# Designing a minibinder for a sulfur carrier protein

How can a small protein grip a surface that is part sheet and part loose tail? This site mixes nonpolar and charged side chains along its strands, then ends in a proline- and glycine-rich stretch that offers one aromatic ring and much bare backbone. The target is the sulfur carrier subunit of molybdopterin synthase from Corynebacterium.

Target sequence: MCLVNLFNFNGTFNAKTGIVADMVEIHYFAAARAAAGLSHEQIAAPATLGELLDTVAAEHSGTTEAGMSLGEVLDRCTFLVDGKNAERAASLAGATRVDVLPPFAGG

Starting binder, 83 residues: PNYYYFSEYDITPNAMLVFFEQYLKSKGIKIYEVTEEIIKKFLNELAREVFEEPIPKKIFKDMKKVLTIMAKEKAKEYLESLQ

This is the structural model for those sequences.
Amino acid sequence: MCLVNLFNFNGTFNAKTGIVADMVEIHYFAAARAAAGLSHEQIAAPATLGELLDTVAAEHSGTTEAGMSLGEVLDRCTFLVDGKNAERAASLAGATRVDVLPPFAGG
Amino acid sequence: PNYYYFSEYDITPNAMLVFFEQYLKSKGIKIYEVTEEIIKKFLNELAREVFEEPIPKKIFKDMKKVLTIMAKEKAKEYLESLQ
């Protein structure tokens, strides 16, 4: 078959990032969604939550209407890793989902 | 049903509870003082500020039920921790 089909097969099979590198889904809410520019994305999971947050803060250049970067918003957020409150030092080993929850009662 | 997450809004019960606890703190309401009316007011605020759309009645009813259960569990844990 043509080169495109071989590349897709190798690319799909070599999607070792799904097999070798754990993927985590990061979900943004409210101001964090505004700054990130999307509701959620899959990212190769680094060792800790803090590393994940640093990565996404560097990858997104959007801002809130108030002019806050994603990094600035993240400094004010609560985080859940697989539904459990977590701090930046938390391990992401085996994690599947991170929720980014900005302060709600900001008004 | 278990209501693991509300896919219509990309939110899980635990995430919703985090927002709810922040709301309670902002209003000076203790978890053991929570009423159905307080939960309804919270869900209307959540709809406006986070979802930016009204919550349909069926989903609203389900969210209210889930938060009622979780708030009662949290209130019980809090009161037991005082012993």
């Amino acid at each position: 078959m043509c080169l495109v089909n071989l590349f897709n097969f190798n690319g799909t099979f070599n999607a070792k990032t799904g097999i070798v590198a754990d993927m985590v889904e990061i979900h943004y809410f409210a101001a964090a969604r505004a700054a990130a520019g999307l509701s959620h994305e899959q990212i190769a999971a680094p060792a800790t939550l803090g590393e994940l947050l640093d990565t996404v803060a560097a990858e997104h250049s959007g801002t809130t209407e108030a002019g806050m970067s994603l990094g600035e918003v993240l400094d004010r957020c609560t985080f859940l890793v697989d539904g459990k409150n977590a701090e930046r030092a938390a391990s992401l080993a085996g994690a599947t989902r991170v929720d980014v929850l900005p302060p709600f009662a900001g008004g | 049903p278990n209501y693991y997450y509300f896919s219509e809004y990309d939110i899980t019960p635990n995430a919703m509870l985090v927002f709810f606890e922040q709301y309670l703190k902002s209003k000076g309401i203790k978890i053991y003082e929570v009423t159905e009316e307080i939960i309804k007011k919270f869900l209307n605020e959540l709809a406006r500020e986070v979802f930016e759309e009204p919550i349909p009645k069926k989903i609203f009813k389900d969210m209210k039920k889930v938060l009622t259960i979780m708030a009662k569990e949290k209130a019980k844990e809090y009161l037991e921790s005082l012993q």

Every structure and binding effect here is a computed estimate, and none has been measured. Target residues are labelled as such; all others belong to the binder.

At the start, the binder's second strand lies against target His27, Phe29 and Arg97. Its first helix crosses target Thr78, Leu80 and Leu101, and its first two helices meet around target Phe104 in the tail. Each candidate is made from, and compared with, the best design so far, called the template.

## Candidate 1: N2P

Q: Is N2P expected to increase the binder's affinity for the target?

A: No; no change is expected, and the template stays. Position 2 lies in a loop where neither asparagine nor proline steadily touches the target. Elsewhere, Ser26 gains a hydrogen bond to the backbone of target Ala105 and Glu45 leaves target Phe104, with no evident net effect.

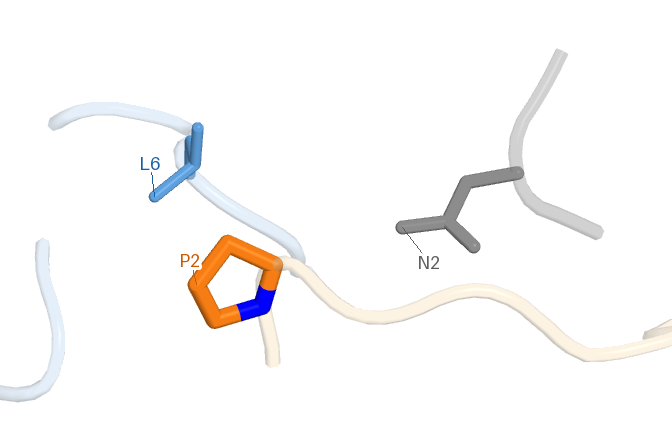
N2P near target Leu6, with the old binder laid onto the new pose, the old side chain gray, the new one orange and the target blue. Throughout, dashed lines are the polar contacts of just the one model drawn; the text goes by what most predictions agree on, which may be fewer bonds.

## Candidate 2: A15V

Q: How does A15V affect affinity for the target?

A: Predicted affinity decreases sharply, so alanine stays. Ala15, in the first helix, rests against target Leu101. Valine also reaches target Phe29 and Asp99, but Val18 loses touch with target Thr78. The branched side chain probably crowds a tight spot and disturbs the seating of the helix.

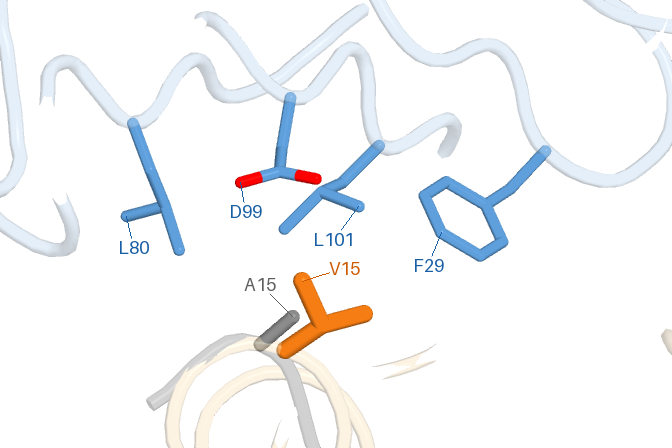
A15V with target Phe29, Leu80, Asp99 and Leu101.

## Candidate 3: Y23V/L46K/V50N

Q: True or false: would Y23V/L46K/V50N outperform the template in binding the target?

A: False; it is predicted to underperform badly and is dropped. Positions 23 and 46 still touch target Phe104, but Asn50 gives up valine's contacts with target Phe29 and Phe104 and only grazes target Ala30 and Arg33. Asp10 gains a salt bridge to target Arg33 while losing its backbone hydrogen bond to target Arg97. Charged and polar groups probably make poor surroundings for the aromatic rings, though no single substitution can be blamed.

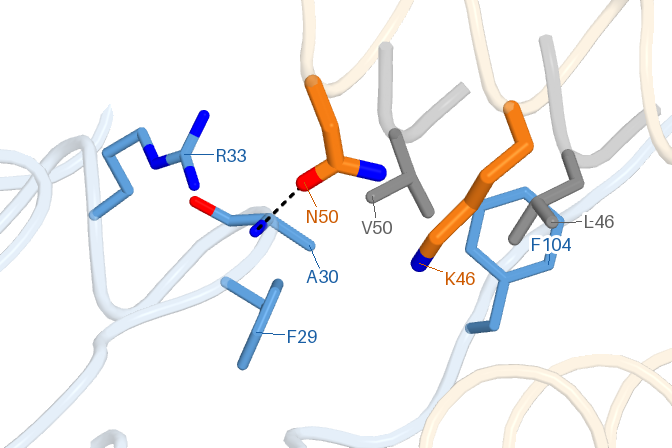
V50N and L46K with target Phe29, Ala30, Arg33 and Phe104.

## Candidate 4: E49Q

Q: Should E49Q go into the affinity-maturation round?

A: Yes; it boosts predicted binding, and this candidate becomes the template. Glu49, in the second helix, only brushes the target's tail. Gln49 lies against target Phe104 and hydrogen-bonds to the backbone of target Ala105, while Ser26 gains a bond to the backbone of target Gly106. A neutral amide plausibly fits better because it costs less to desolvate than a carboxylate and can donate hydrogen bonds.

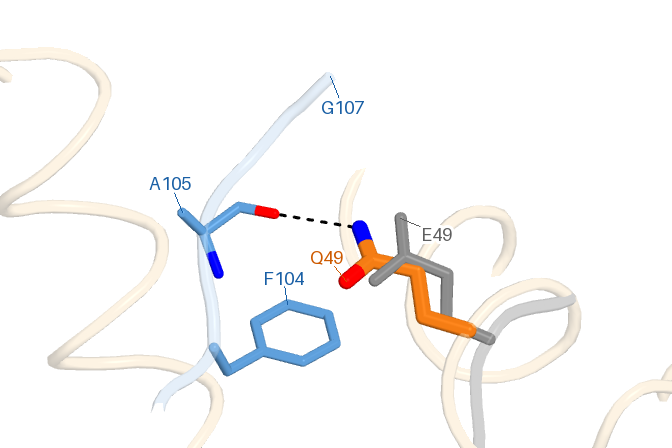
E49Q with target Phe104, Ala105 and Gly107.

## Candidate 5: N14E/F19W/K40E

Q: Is N14E/F19W/K40E affinity-enhancing, affinity-reducing or neutral?

A: Neutral, by prediction, so the template stays. In the first helix, Trp19 keeps phenylalanine's contacts with target Phe29, Leu101 and Phe104 and hydrogen-bonds to the backbone of target Pro102. Glu14 loses asparagine's bond to target Gly83, Ser26 loses its bond to the tail, and position 40 remains off the interface. A larger ring seems tolerable at position 19, although gains and losses may be cancelling.

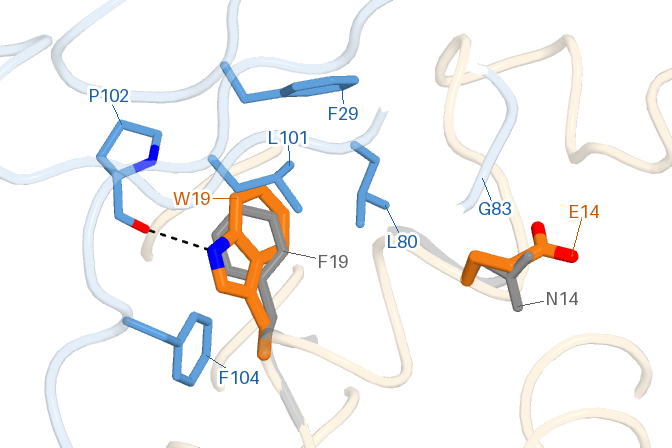
F19W and N14E with target Phe29, Gly83, Leu101, Pro102 and Phe104.

## Candidate 6: V18W/Q22M/E45L

Q: Does V18W/Q22M/E45L do anything to binding at all?

A: Yes, it greatly weakens modelled binding and is set aside. Trp18 touches the same target residues as valine, Thr78, Leu80 and Leu101, with far more bulk. Met22 loses glutamine's hydrogen bond to the backbone of target Phe104, and the bonds from Asn14 and Ser26 also disappear. Leu45 adds contact with target Phe104 and Ala105. Crowding, lost hydrogen bonds or both could be responsible.

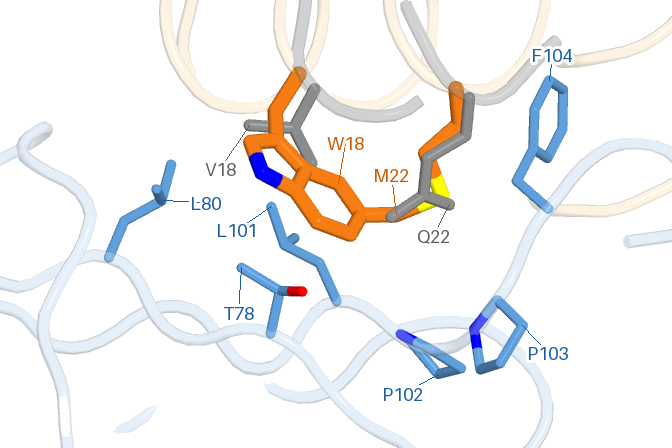
V18W and Q22M with target Thr78, Leu80, Leu101, Pro103 and Phe104.

## Candidate 7: L17F

Q: Is L17F expected to increase affinity?

A: No; no change is expected, and leucine stays. Position 17 belongs to the first helix, but neither side chain makes lasting contact with the target, so the added ring presumably has nothing to grip. Asn14 loses its packing against target Gly83 without apparent cost.

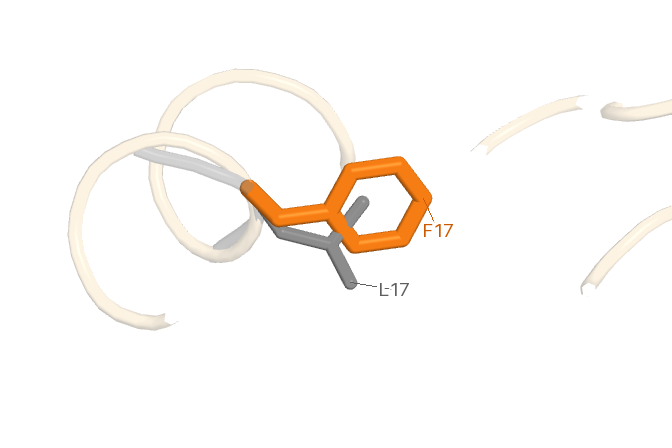
L17F, with no target residue close enough to be drawn.

## Candidate 8: N14P

Q: What effect does N14P have on affinity?

A: No discernible effect is predicted, and the template stays. Pro14 still sits against target Gly83 but lacks asparagine's hydrogen bond to its backbone. That bond appears dispensable, and proline is often comfortable in the opening turn of a helix.

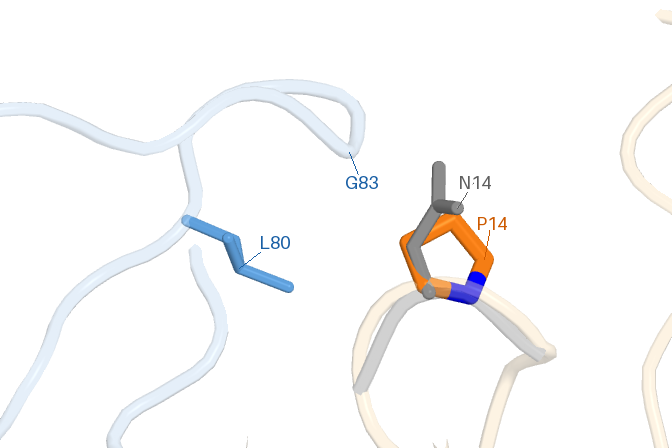
N14P with target Leu80 and Gly83.

## Candidate 9: F19Y

Q: True or false: would F19Y outperform the template?

A: False; it is predicted to fall far behind, so phenylalanine stays. Phe19 nestles among target Phe29, Leu101, Pro102 and Phe104. Tyrosine hydrogen-bonds to the backbone of target Pro102 but loses target Phe29, and Tyr23, Ser26 and Lys27 lose contacts with the tail. Tryptophan makes a similar bond in candidate 5 without a net penalty, so the trouble may be the hydroxyl's position at the tip of the ring.

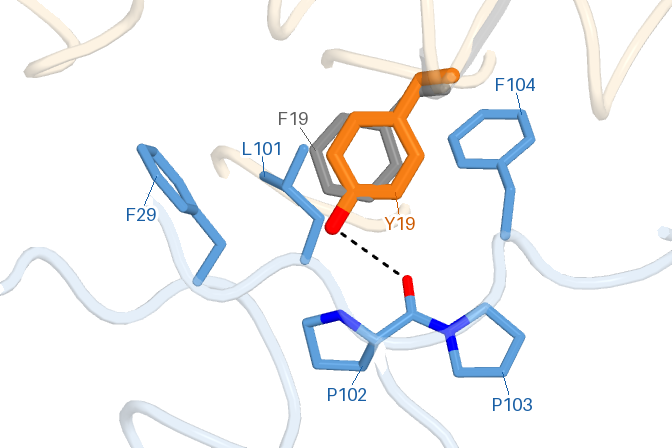
F19Y with target Phe29, Leu101, Pro102, Pro103 and Phe104.

## Candidate 10: N14P/E45Q/E80K

Q: Should N14P/E45Q/E80K go into the affinity-maturation round?

A: Optional; predicted binding seems unaffected, and the template stays. Where Glu45 hardly reaches the tail, Gln45 lies against target Phe104 and Gly106 and hydrogen-bonds to the backbone of target Ala105 and Gly107. However, Gln49 loses its own bond to target Ala105, so the two amides may compete. Pro14 again touches target Gly83, and position 80, in the third helix, makes no steady contact.

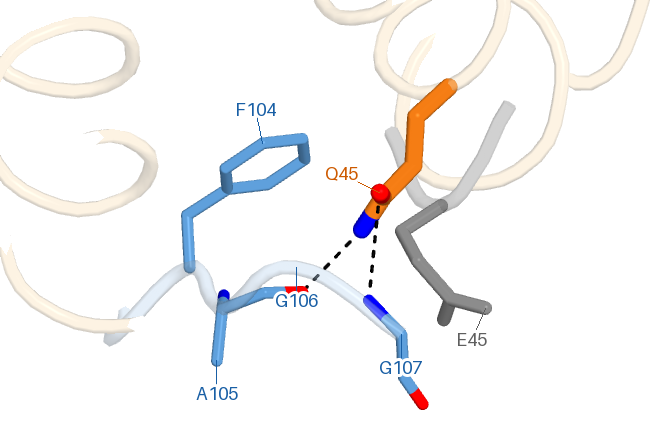
E45Q with target Phe104, Ala105, Gly106 and Gly107.

## Candidate 11: N2P

Q: With Gln49 present, is N2P affinity-enhancing, affinity-reducing or neutral?

A: It is computed to be neutral, and asparagine stays. As before, neither residue at this loop position holds any contact with the target.

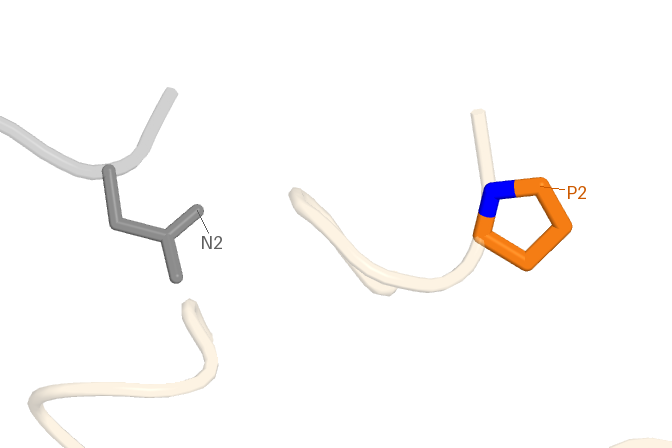
N2P, with the old binder laid onto the new pose and no target residue near enough to be drawn.

## Candidate 12: F19D/Q22L/E45Y

Q: Does F19D/Q22L/E45Y change binding at all?

A: Yes, it severely weakens predicted binding and is discarded. The binder cannot be placed reliably on the target, so there are no new contacts to interpret. Plausible causes are a charge replacing Phe19 in its nonpolar surroundings and the removal of the Gln22 amide that bonds to the backbone of target Phe104.

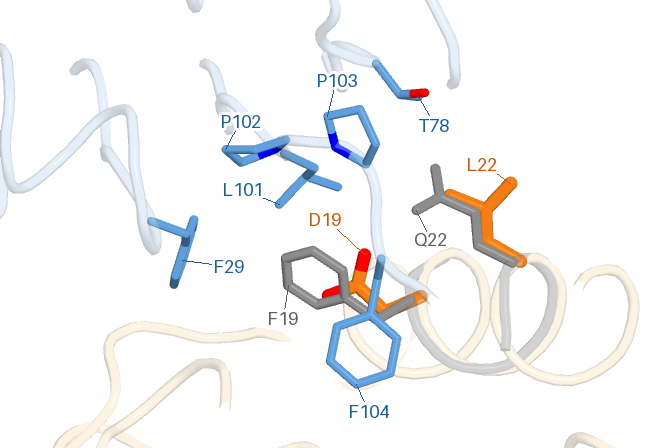
F19D and Q22L, laid onto the template's pose, with target Phe29, Thr78, Leu101 and Phe104.

## Candidate 13: E45Y/L46R/V50L

Q: Is E45Y/L46R/V50L expected to increase affinity?

A: No; a large decrease is expected, and the template stays. Tyr45 and Arg46 both touch target Phe104, but Leu50 loses that contact and only skims target Phe29. Phe19 also parts from target Phe104. As in candidate 3, a positive charge at position 46 comes with the replacement of Val50, and either could disrupt the nonpolar cluster.

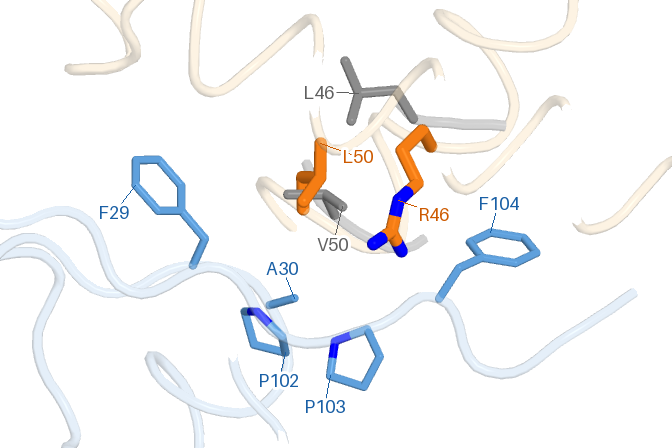
V50L and L46R with target Phe29, Ala30, Pro102, Pro103 and Phe104.

## Candidate 14: F19L

Q: How does F19L affect affinity?

A: Computed affinity decreases steeply, so phenylalanine stays. Leucine keeps contact with target Phe104 but loses target Phe29, Leu101 and Pro102. Being nonpolar seems insufficient here; spanning these residues probably takes the reach and flat face of a ring.

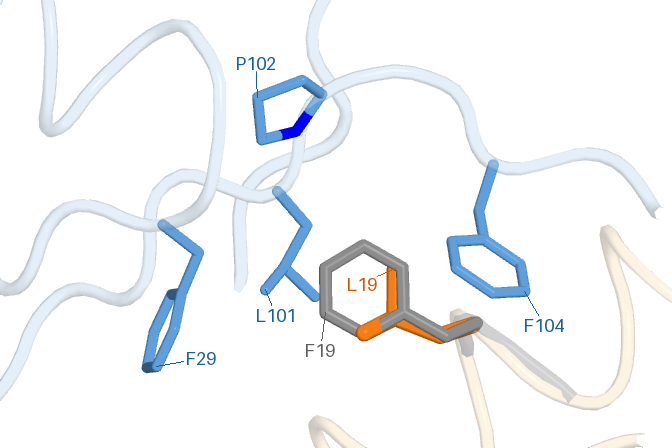
F19L with target Phe29, Leu101, Pro102 and Phe104.

## Candidate 15: P13G/N14P/E45Q

Q: True or false: would P13G/N14P/E45Q outperform the template?

A: True; it is predicted to outperform it and becomes the new template. Gln45 rests against target Phe104 and Gly107, which glutamate only brushes, and takes over the hydrogen bond to target Ala105 from Gln49. Pro14 touches target Gly83, while position 13 has no steady contact before or after. Phe19 loses target Phe29, and Ser26 loses its bond to target Gly106.

These contacts do not explain the gain. Candidate 10 shares N14P and E45Q yet ties, which hints that glycine helps the start of the helix accommodate Pro14. That candidate also carries E80K, however, so the credit stays with the combination.

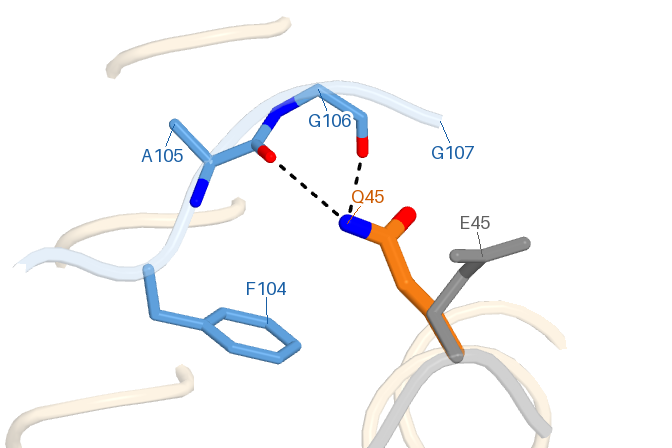
E45Q beside target Phe104, Ala105, Gly106 and Gly107.

## Candidate 16: D10T/F42V/Q45G

Q: Should D10T/F42V/Q45G go into the affinity-maturation round?

A: No; it undermines predicted binding and is left out. On the second strand, Thr10 keeps the backbone hydrogen bond to target Arg97 but loses aspartate's salt bridge to that residue and its bond to target His27. Val42 and Gly45 scarcely reach target Phe104, and the bond to target Ala105 is gone. Each substitution removes contacts, so each may contribute.

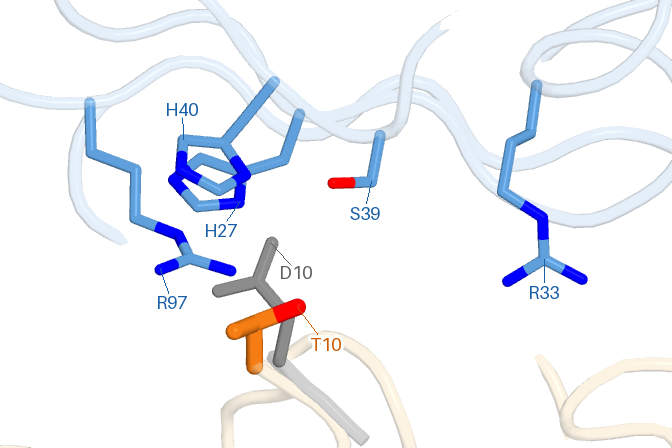
D10T with target His27, Arg33, Ser39, His40 and Arg97.

## Candidate 17: D10Y/Q22Y/Y23H

Q: Is D10Y/Q22Y/Y23H affinity-enhancing, affinity-reducing or neutral?

A: Strongly affinity-reducing, by prediction, so the template stays. Tyr10 hydrogen-bonds to target Glu25 and His27 but loses the salt bridge and backbone bond to target Arg97. Tyr22 bonds to target Thr78 and the backbone of target Leu101 in place of target Phe104, which His23 still touches. The whole binder shifts, suggesting that the bulky tyrosines find their new partners at the expense of the original fit.

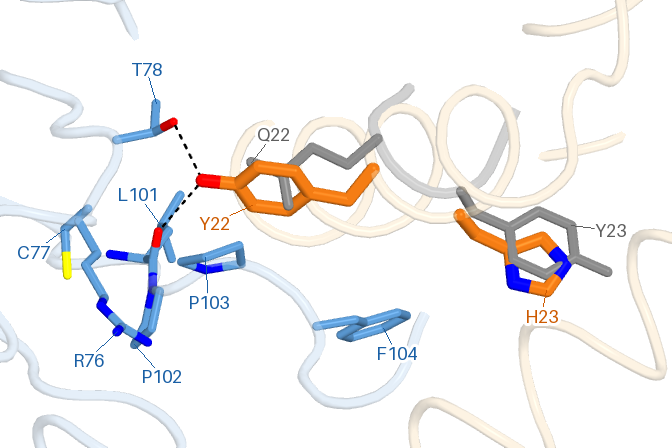
Q22Y and Y23H with target Thr78, Leu101, Pro102, Pro103 and Phe104.

## Candidate 18: F19D

Q: Does F19D on its own do anything to binding?

A: Yes, it greatly weakens modelled binding, and phenylalanine stays. Asp19 touches target Phe104 but not target Leu101, and Val50 loses target Phe29. A short, charged side chain probably leaves a cavity and is costly to bury. This substitution might be enough to account for candidate 12.

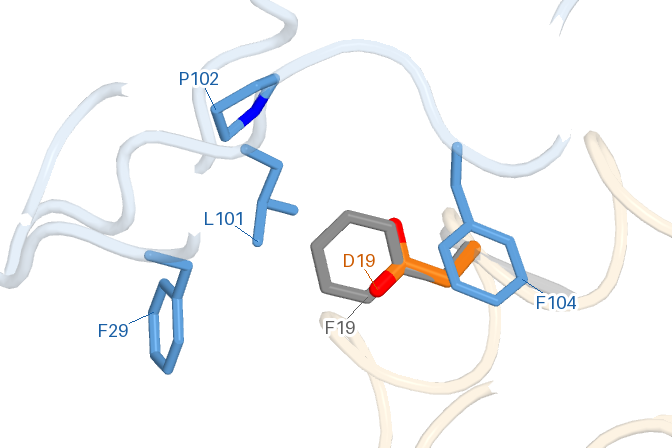
F19D with target Phe29, Leu101, Pro102 and Phe104.

## Candidate 19: Q49L

Q: Is Q49L expected to increase affinity?

A: No; no change is expected, and glutamine stays. Both side chains lie against target Phe104, and Gln22 gains contact with target Pro103. With Gln45 now bonding to target Ala105, position 49 may need only an uncharged side chain that covers the ring.

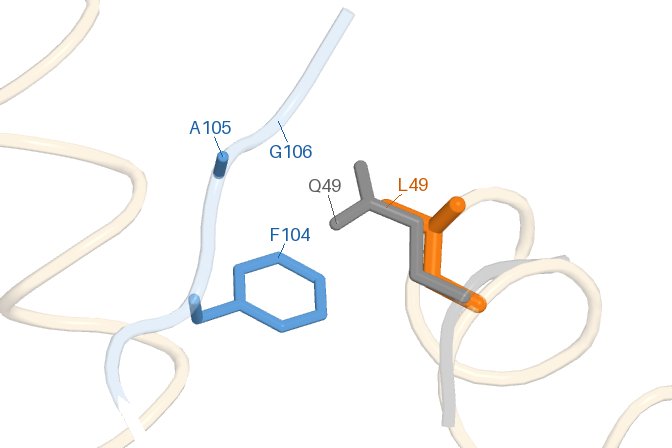
Q49L with target Phe104, Ala105 and Gly106.

## The resulting design

The best design overall is candidate 15, which carries P13G/N14P/E45Q/E49Q. It is predicted to bind better than the starting design, and its interface is modelled with confidence.

Final sequence: PNYYYFSEYDITGPAMLVFFEQYLKSKGIKIYEVTEEIIKKFLNQLARQVFEEPIPKKIFKDMKKVLTIMAKEKAKEYLESLQ

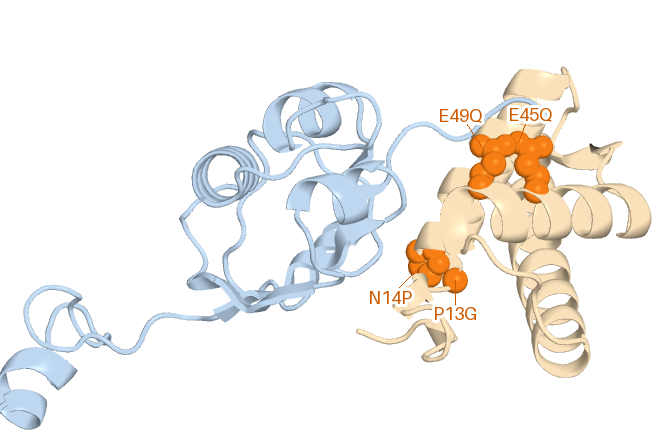
The final complex, with the target pale blue, the binder pale orange and the side chains that differ from the start as orange spheres.

## What this target wants from a binder

The predictions favor a largely nonpolar enclosure for target Phe104, built from Phe19, Tyr23, Phe42, Leu46 and Val50. The evidence is clearest at position 19, where phenylalanine is preferred, tryptophan is tolerated in one combination, and tyrosine, leucine and aspartate are each very costly. Against the target's sheet, they favor a small Ala15 and a compact Val18. Support for positions 18, 23, 42, 46 and 50 comes only from combined substitutions.

Around this core, they favor neutral amides along the target's tail: Gln22 bonding to the backbone of target Phe104, and a glutamine at position 45 or 49 bonding to that of target Ala105. With Gln45 present, leucine serves equally well at position 49. On the strand, Asp10 appears to suit target His27 and Arg97, while Gly13 and Pro14 are favored as a set with Gln45.

The predictions argue against extra bulk where the first helix meets the sheet, charges beside target Phe104, and new hydrogen bonds made at the cost of core packing. The substitutions tried away from the interface, at positions 2, 17, 40 and 80, show no predicted benefit.